Student: Which surface does this minibinder cover on its target, an FCD domain-containing protein from Actinomycetes?

The target sequence is: MSQPVDHDEPLFPMPPVTEQALRVAVKRLDLTAAVRFETEFHAAWQEAVQTDSTVPMHTFLDRWAVFVALRRHPVRARRLRELEHAAAQAADVATARAKSEEIAALLDEAMREAVA

The starting binder, 93 residues long, is: ERERERERERERRLNRRLLLPFLDSYLKVAKMAGIDSEEEVEAMLDLAMDFFKKVKKKGKDIDDEELKELRELARKGFEEIAKEVKEEKKKAQ

Here is the predicted structure of the unmutated complex.
């Protein structure tokens, strides 16, 4: 029995949107991002305490949920990196805008997965 | 009336939270492009704002106050990138 790899299967199921589950997922995907995750977690917690509000923590969680949703799909993650590189090297604004629109489409797809 | 104001504030918070990952990608592009001038910051900001204006959330466009808040947030991000790029170029010399 063979299972051809024809499409972008996720590396793991979308984790629940919690600090602990997202921490594990981020570490699996990108150790450098894991450092940033911890820094941003502490900043969000400090802001939540200072403002007596849960909004900073929900913002942090939603942001990193989208990060995970996007990058757990290897082909999608590679395509995003390619588009970001192309946008950065664009010779004119029209080309940069076109690449940015493609980036937005990929992120919109990931956002729907993360919020679902 | 008070319920309407609470719903508008909740919606603004939700829009901000969901749009930050898009800003992160544009910030990465800005860093990779090596922007380091006010003109380049403004160009990247215009690209990001064009995207924010196109985003649909539950069939609703982003209102003017939300757009202003997102613009200020995006500007700070691009300015920080430009500062980082300037410092990296100085160290490379």
């Amino acid at each position: 029995m063979s299972q051809p790899v024809d499409h972008d299967e996720p590396l793991f199921p979308m984790p629940p949107v919690t600090e602990q589950a997202l921490r594990v997922a981020v570490k699996r995907l990108d150790l450098t991002a894991a450092v940033r995750f911890e820094t941003e977690f502490h900043a969000a917690w400090q802001e939540a305490v200072q403002t007596d509000s849960t909004v900073p923590m929900h913002t942090f969680l939603d942001r990193w949920a989208v990060f995970v949703a996007l990058r757990r799909h290897p082909v999608r993650a590679r395509r995003l990196r390619e588009l970001e590189h192309a946008a950065a090297q664009a010779a004119d604004v029209a080309t940069a805008r076109a690449k940015s629109e493609e980036i937005a489409a990929l992120l919109d797809e990931a956002m729907r997965e993360a919020v679902a | 009336e008070r319920e309407r104001e609470r719903e508008r504030e909740r919606e603004r918070r939700l829009n901000r939270r969901l749009l930050l990952p898009f800003l992160d990608s544009y910030l990465k592009v800005a860093k990779m492009a090596g922007i380091d001038s006010e003109e380049e910051v403004e160009a990247m900001l215009d690209l990001a704002m064009d995207f924010f204006k196109k985003v649909k959330k539950k069939g609703k466009d982003i209102d003017d106050e939300e757009l202003k808040e997102l613009r200020e947030l995006a500007r700070k991000g691009f300015e920080e990138i430009a500062k980082e790029v300037k410092e990296e170029k100085k160290k490379a010399q």

Tutor: It covers a helical surface where nonpolar patches lie among charged side chains. Binder helix 1 runs from target D62 and R63, past A104 and L107, to E84, A87 and A88. Helix 2 lies beside target R97 and E101. Every structure and binding outcome here comes from computation rather than experiment. Each candidate is compared with the best design so far, the parent sequence.

Student: Binder P21, in helix 1, rests against target R63 and V66. Is the P21->F candidate predicted to be the better binder?

Tutor: No, predicted worse, so proline stays. The candidate has no reliable placement on the target, leaving its contacts unknown. A phenyl ring may need more room than the compact proline occupies.

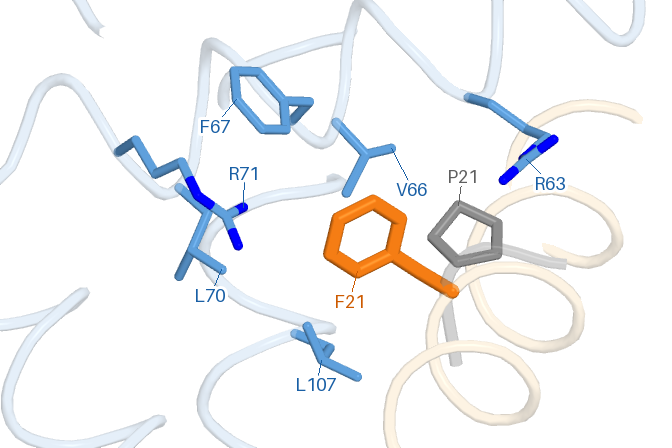
P21->F is shown with target R63, V66 and L107, with the old side chain gray, the new one orange and target residues blue. Each close-up shows one of several predicted models, with close polar atoms joined by dashes; some don't hold up in repeat predictions, and the text doesn't count them.

Student: R17 in binder helix 1 forms a salt bridge with target D62. Quick check on R17->Y: gain, loss, or wash?

Tutor: A predicted loss, and the binding arrangement becomes uncertain. Tyrosine has no positive charge to pair with the aspartate, which is a plausible cause.

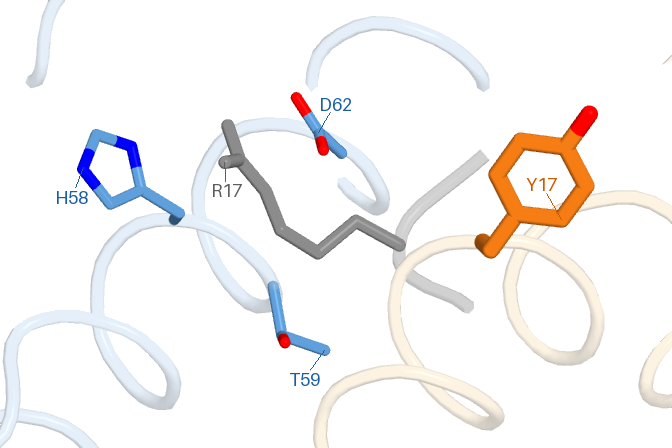
R17->Y is shown beside target H58, T59 and D62.

Student: Binder F22, also in helix 1, touches target A104, L107 and D108. Describe how F22->R binds compared with the parent sequence.

Tutor: It is predicted to bind more weakly, with no dependable pose. Arginine could in principle pair with target D108, but putting a charge against alanine and leucine probably costs more.

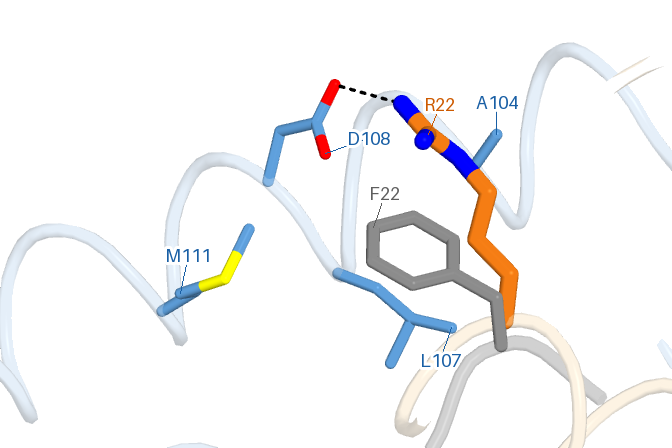
F22->R is shown with target A104, L107, D108 and M111.

Student: In binder helix 2, F51 leans on target A104. Is F51->V expected to bind better?

Tutor: Yes, predicted better, and it becomes the parent sequence. Valine only grazes target A104, but binder R13 now meets target H58, and binder Y26 hydrogen-bonds to the backbone of target S100. Removing the ring may let the helices settle more favorably.

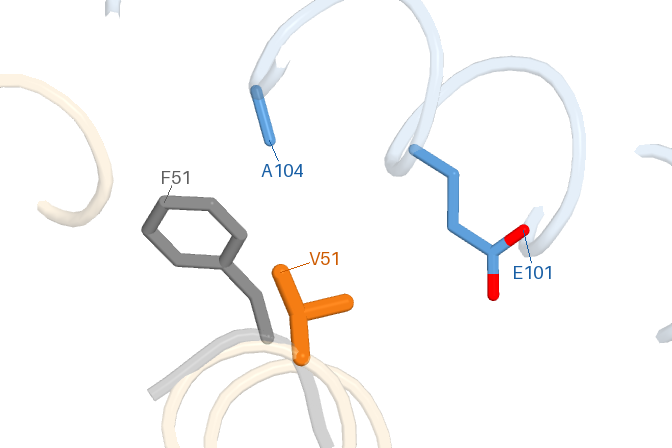
F51->V is shown beside target E101 and A104.

Student: V29 in binder helix 1 nestles against target E84, A87 and A88. Is V29->L a gain, a loss, or a wash?

Tutor: A large predicted loss. Leucine still reaches target E84 and A87 but loses A88. The site seems to suit the short, branched shape of valine, so being nonpolar is not enough.

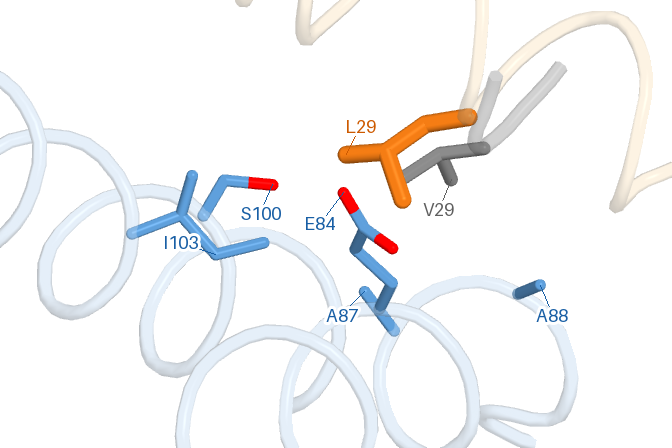
V29->L is shown with target E84, A87 and A88.

Student: One turn earlier, binder S25 hydrogen-bonds to target E84. How does S25->Y compare with the parent sequence?

Tutor: Its predicted binding is far weaker, and no trustworthy pose emerges. Tyrosine keeps a hydroxyl but holds it much farther out, so it probably loses the hydrogen bond and crowds the interface.

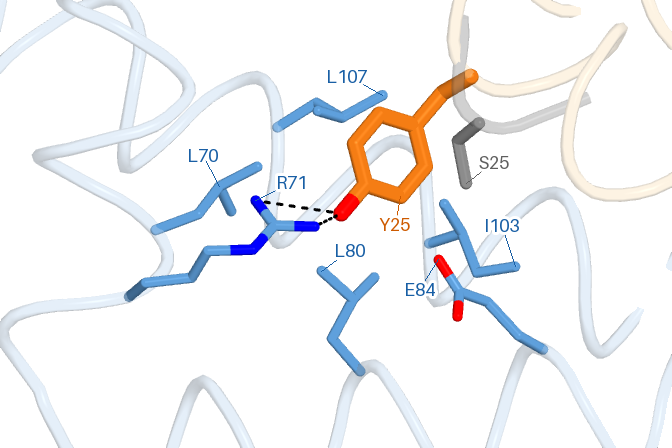
S25->Y is shown among target L70, R71, L80 and E84.

Student: Back at binder V29, against target E84, A87 and A88, is V29->Y predicted to be the better binder?

Tutor: No, predicted far worse, with no clear way of sitting on the target. Alanines let a neighboring helix approach closely, and a large ring would likely push it away.

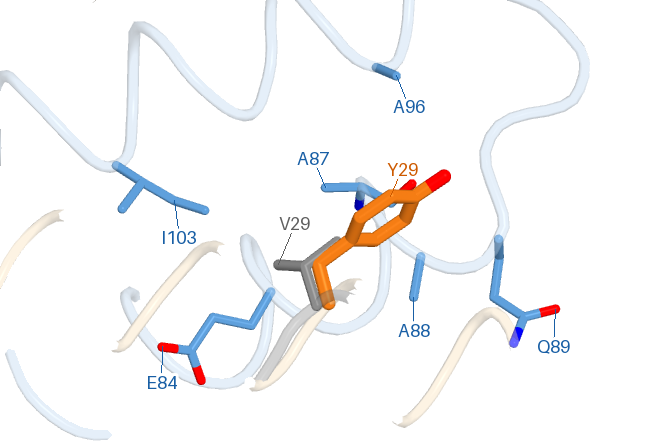
V29->Y is laid onto the earlier design's pose, near target E84, A87 and A88.

Student: L20 in binder helix 1 lies against target R63. Gain, loss, or wash for L20->D?

Tutor: A predicted wash, so leucine stays. The aspartate touches target T59 and makes no salt bridge with R63, while binder L18 and F22 both lose contact with target M111. Apparently these contacts can shift at little cost.

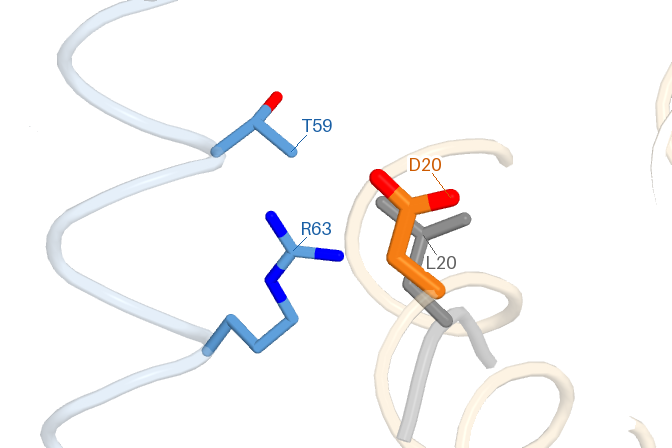
L20->D is shown beside target T59 and R63.

Student: Binder V51 makes only glancing contact with target A104. Describe how V51->R binds relative to the parent sequence.

Tutor: Far more weakly, by prediction, and its position on the target is unresolved. Nearby target E101 might seem a partner for arginine, but valine outranks both arginine and phenylalanine, suggesting that this position favors a compact side chain.

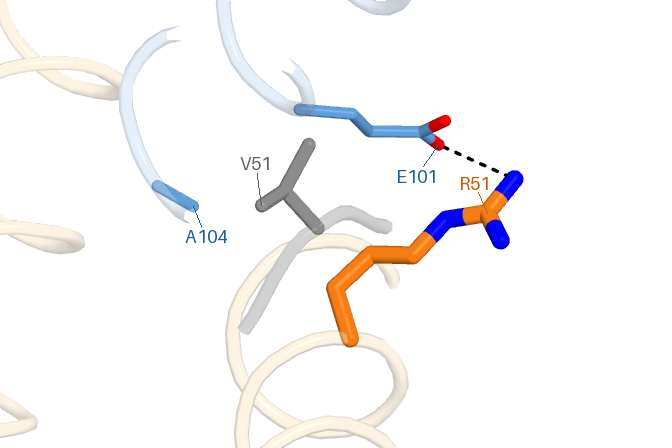
V51->R is shown with target E101 and A104.

Student: Is V29->F, replacing the binder valine that meets target E84, A87 and A88, predicted to improve binding?

Tutor: No, predicted far worse, without a credible pose. Phenylalanine lacks the hydroxyl of tyrosine and also fares badly, which points to bulk as their shared problem.

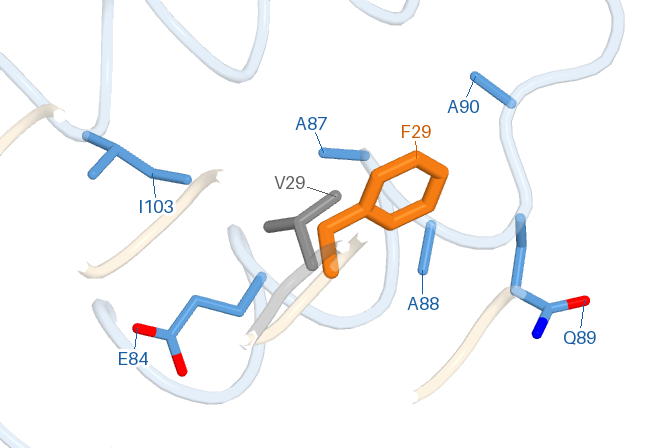
V29->F is laid onto the earlier design's pose, beside target E84, A87 and A88.

Student: Farther along helix 1, binder A33 touches target A88. Quick check on A33->W: gain, loss, or wash?

Tutor: A large computed loss, with no reliable contacts to inspect. Two touching alanines imply closely spaced backbones, probably leaving too little room for tryptophan.

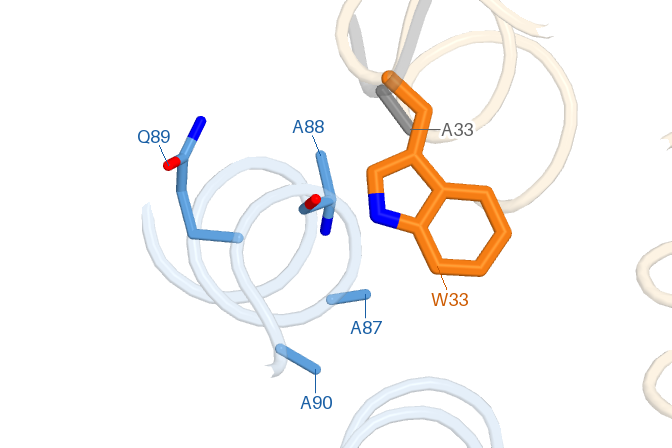
A33->W is laid onto the earlier design's pose, near target A87, A88, Q89 and A90.

Student: L19 in binder helix 1 has no consistent contact with the target. How does L19->F bind compared with the parent sequence?

Tutor: It is predicted to bind more tightly, so L19->F is carried forward with F51->V. F19 makes no lasting target contact either. Elsewhere, binder R17 reaches target M111, binder Y26 gains a hydrogen bond to target S100, and binder V51 touches that serine too. Binder F22 loses target L107 and M111. The effect may be indirect, through the binder's own packing, but the contacts do not settle why.

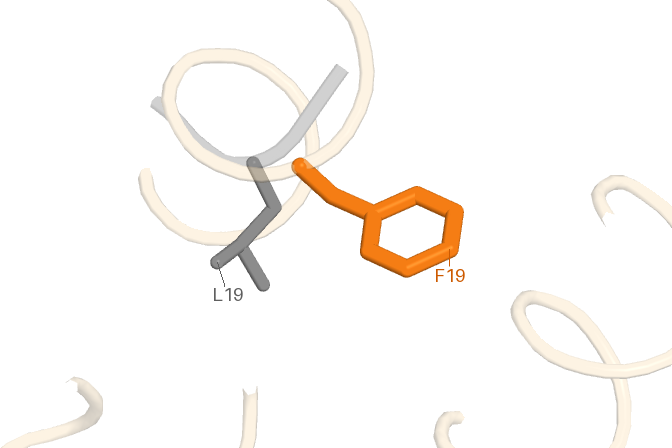
L19->F is shown with no target residue close enough to be drawn.

Student: Binder V29 sits by target E84, A87 and A88. Is the V29->D candidate expected to be the better binder?

Tutor: No, predicted far worse, and it cannot be placed with confidence. Aspartate is close to valine in size, but it would bring a negative charge next to target E84 and the alanines. Taken together, the substitutions suggest that this position needs to be both compact and nonpolar.

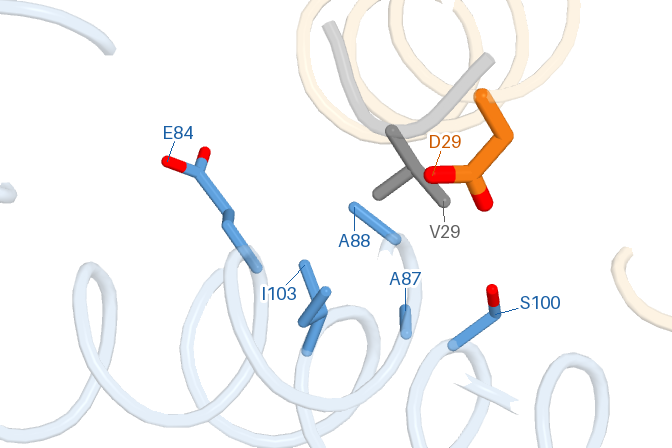
V29->D is shown with target E84, A87 and A88.

Student: Y26 in binder helix 1 rests on target S100 and hydrogen-bonds to it. Is Y26->M a gain, a loss, or a wash?

Tutor: A large predicted gain, and the change joins the parent sequence. Methionine still touches target S100, without the hydrogen bond. Binder F22 gains target I103, while binder L18 loses target M111. A slim, flexible side chain may fit here better than a rigid ring, enough to outweigh the missing bond.

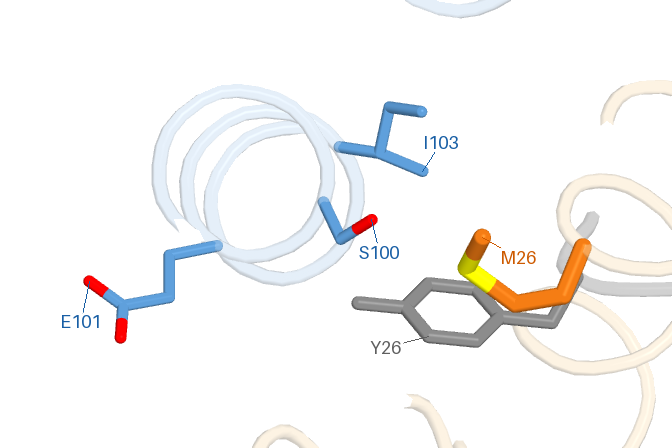
Y26->M is shown beside target S100, E101 and I103.

Student: K28 in binder helix 1 lies near target R71, another positive charge. Describe how K28->R binds compared with the parent sequence.

Tutor: It is predicted to bind about equally well, so lysine stays. Arginine lies against target E84 and forms a salt bridge with it, but remains near R71, and binder S25 loses its packing against that glutamate. These effects may cancel.

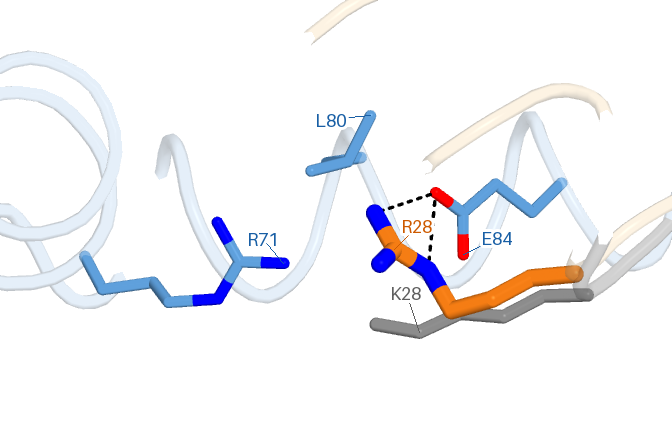
K28->R is shown with target R71, L80 and E84.

Student: Binder E87, in helix 3, makes no persistent target contact. Is E87->K predicted to bind better?

Tutor: No, predicted comparable, and the change is not kept. Lysine does not engage the target either, which probably explains why reversing the charge matters so little.

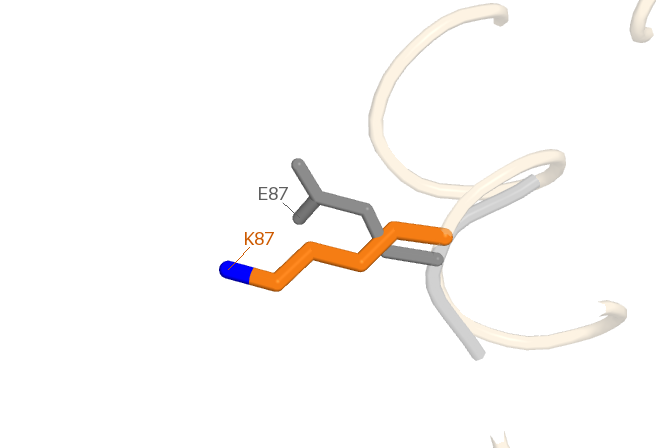
Binder E87->K is shown with no target residue near enough to be drawn.

Student: E39 in binder helix 2 also lacks a regular partner on the target. Gain, loss, or wash for E39->S?

Tutor: A predicted wash, leaving the parent sequence as it is. Serine finds no partner either, so this position seems to contribute little to the interface.

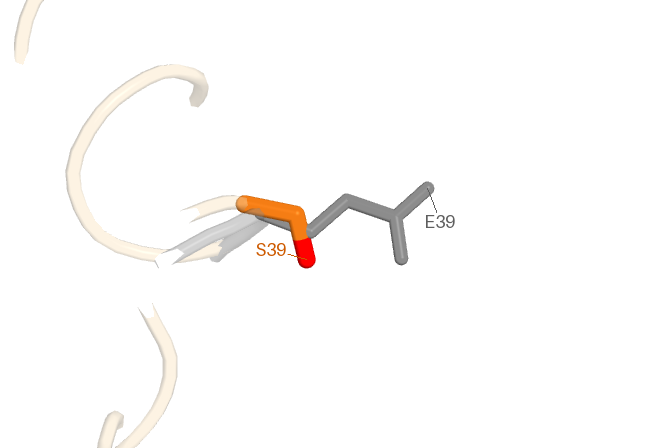
E39->S is shown with no target residue within drawing range.

Student: Which design ranks highest overall?

Tutor: The one combining L19->F, Y26->M and F51->V. It is predicted to bind far better than the starting binder, and its interface is modelled with confidence.

Its sequence is: ERERERERERERRLNRRLFLPFLDSMLKVAKMAGIDSEEEVEAMLDLAMDVFKKVKKKGKDIDDEELKELRELARKGFEEIAKEVKEEKKKAQ

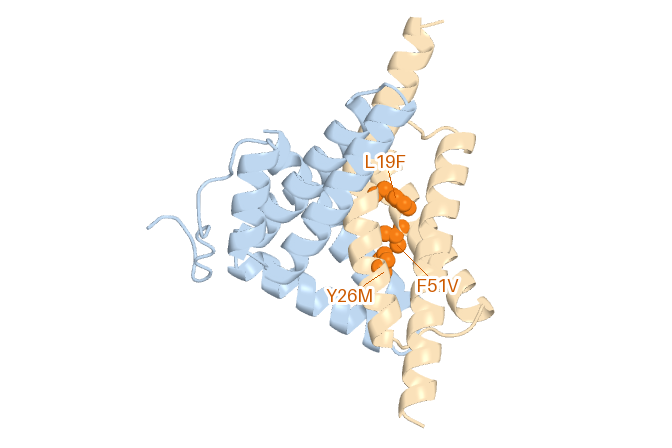
The whole final complex is shown with the target pale blue, the binder pale orange, and the changed side chains F19, M26 and V51 as orange spheres.

Student: What does this target want from a binder?

Tutor: The predictions favor a close fit along helix 1, with compact side chains where space appears tight. Binder P21 meets target R63, V66 and L107, binder S25 hydrogen-bonds to target E84, and binder V29 and A33 cover the patch around target A88. They also favor nonpolar F22 against target I103 and A104, flexible M26 against target S100, and the small V51 of helix 2 beside target S100 and E101. Binder F19 seems to help indirectly.

Charge pairs flank this core in the final model: binder R13 with target D62, binder D24 with target R36, binder D50 with target R97, and binder K54 with target E101. No candidate changes those binder residues, so their individual worth is unknown. Arginine is favored over tyrosine at binder position 17, where it ends up against target D62, M111 and V115.

The predictions argue against large rings at binder positions 21, 25, 29, 33 and 51, against arginine at 22 and 51, and against even leucine or aspartate at 29. On this surface, they tend to favor a side chain that fits over one that simply offers more bulk or another polar bond.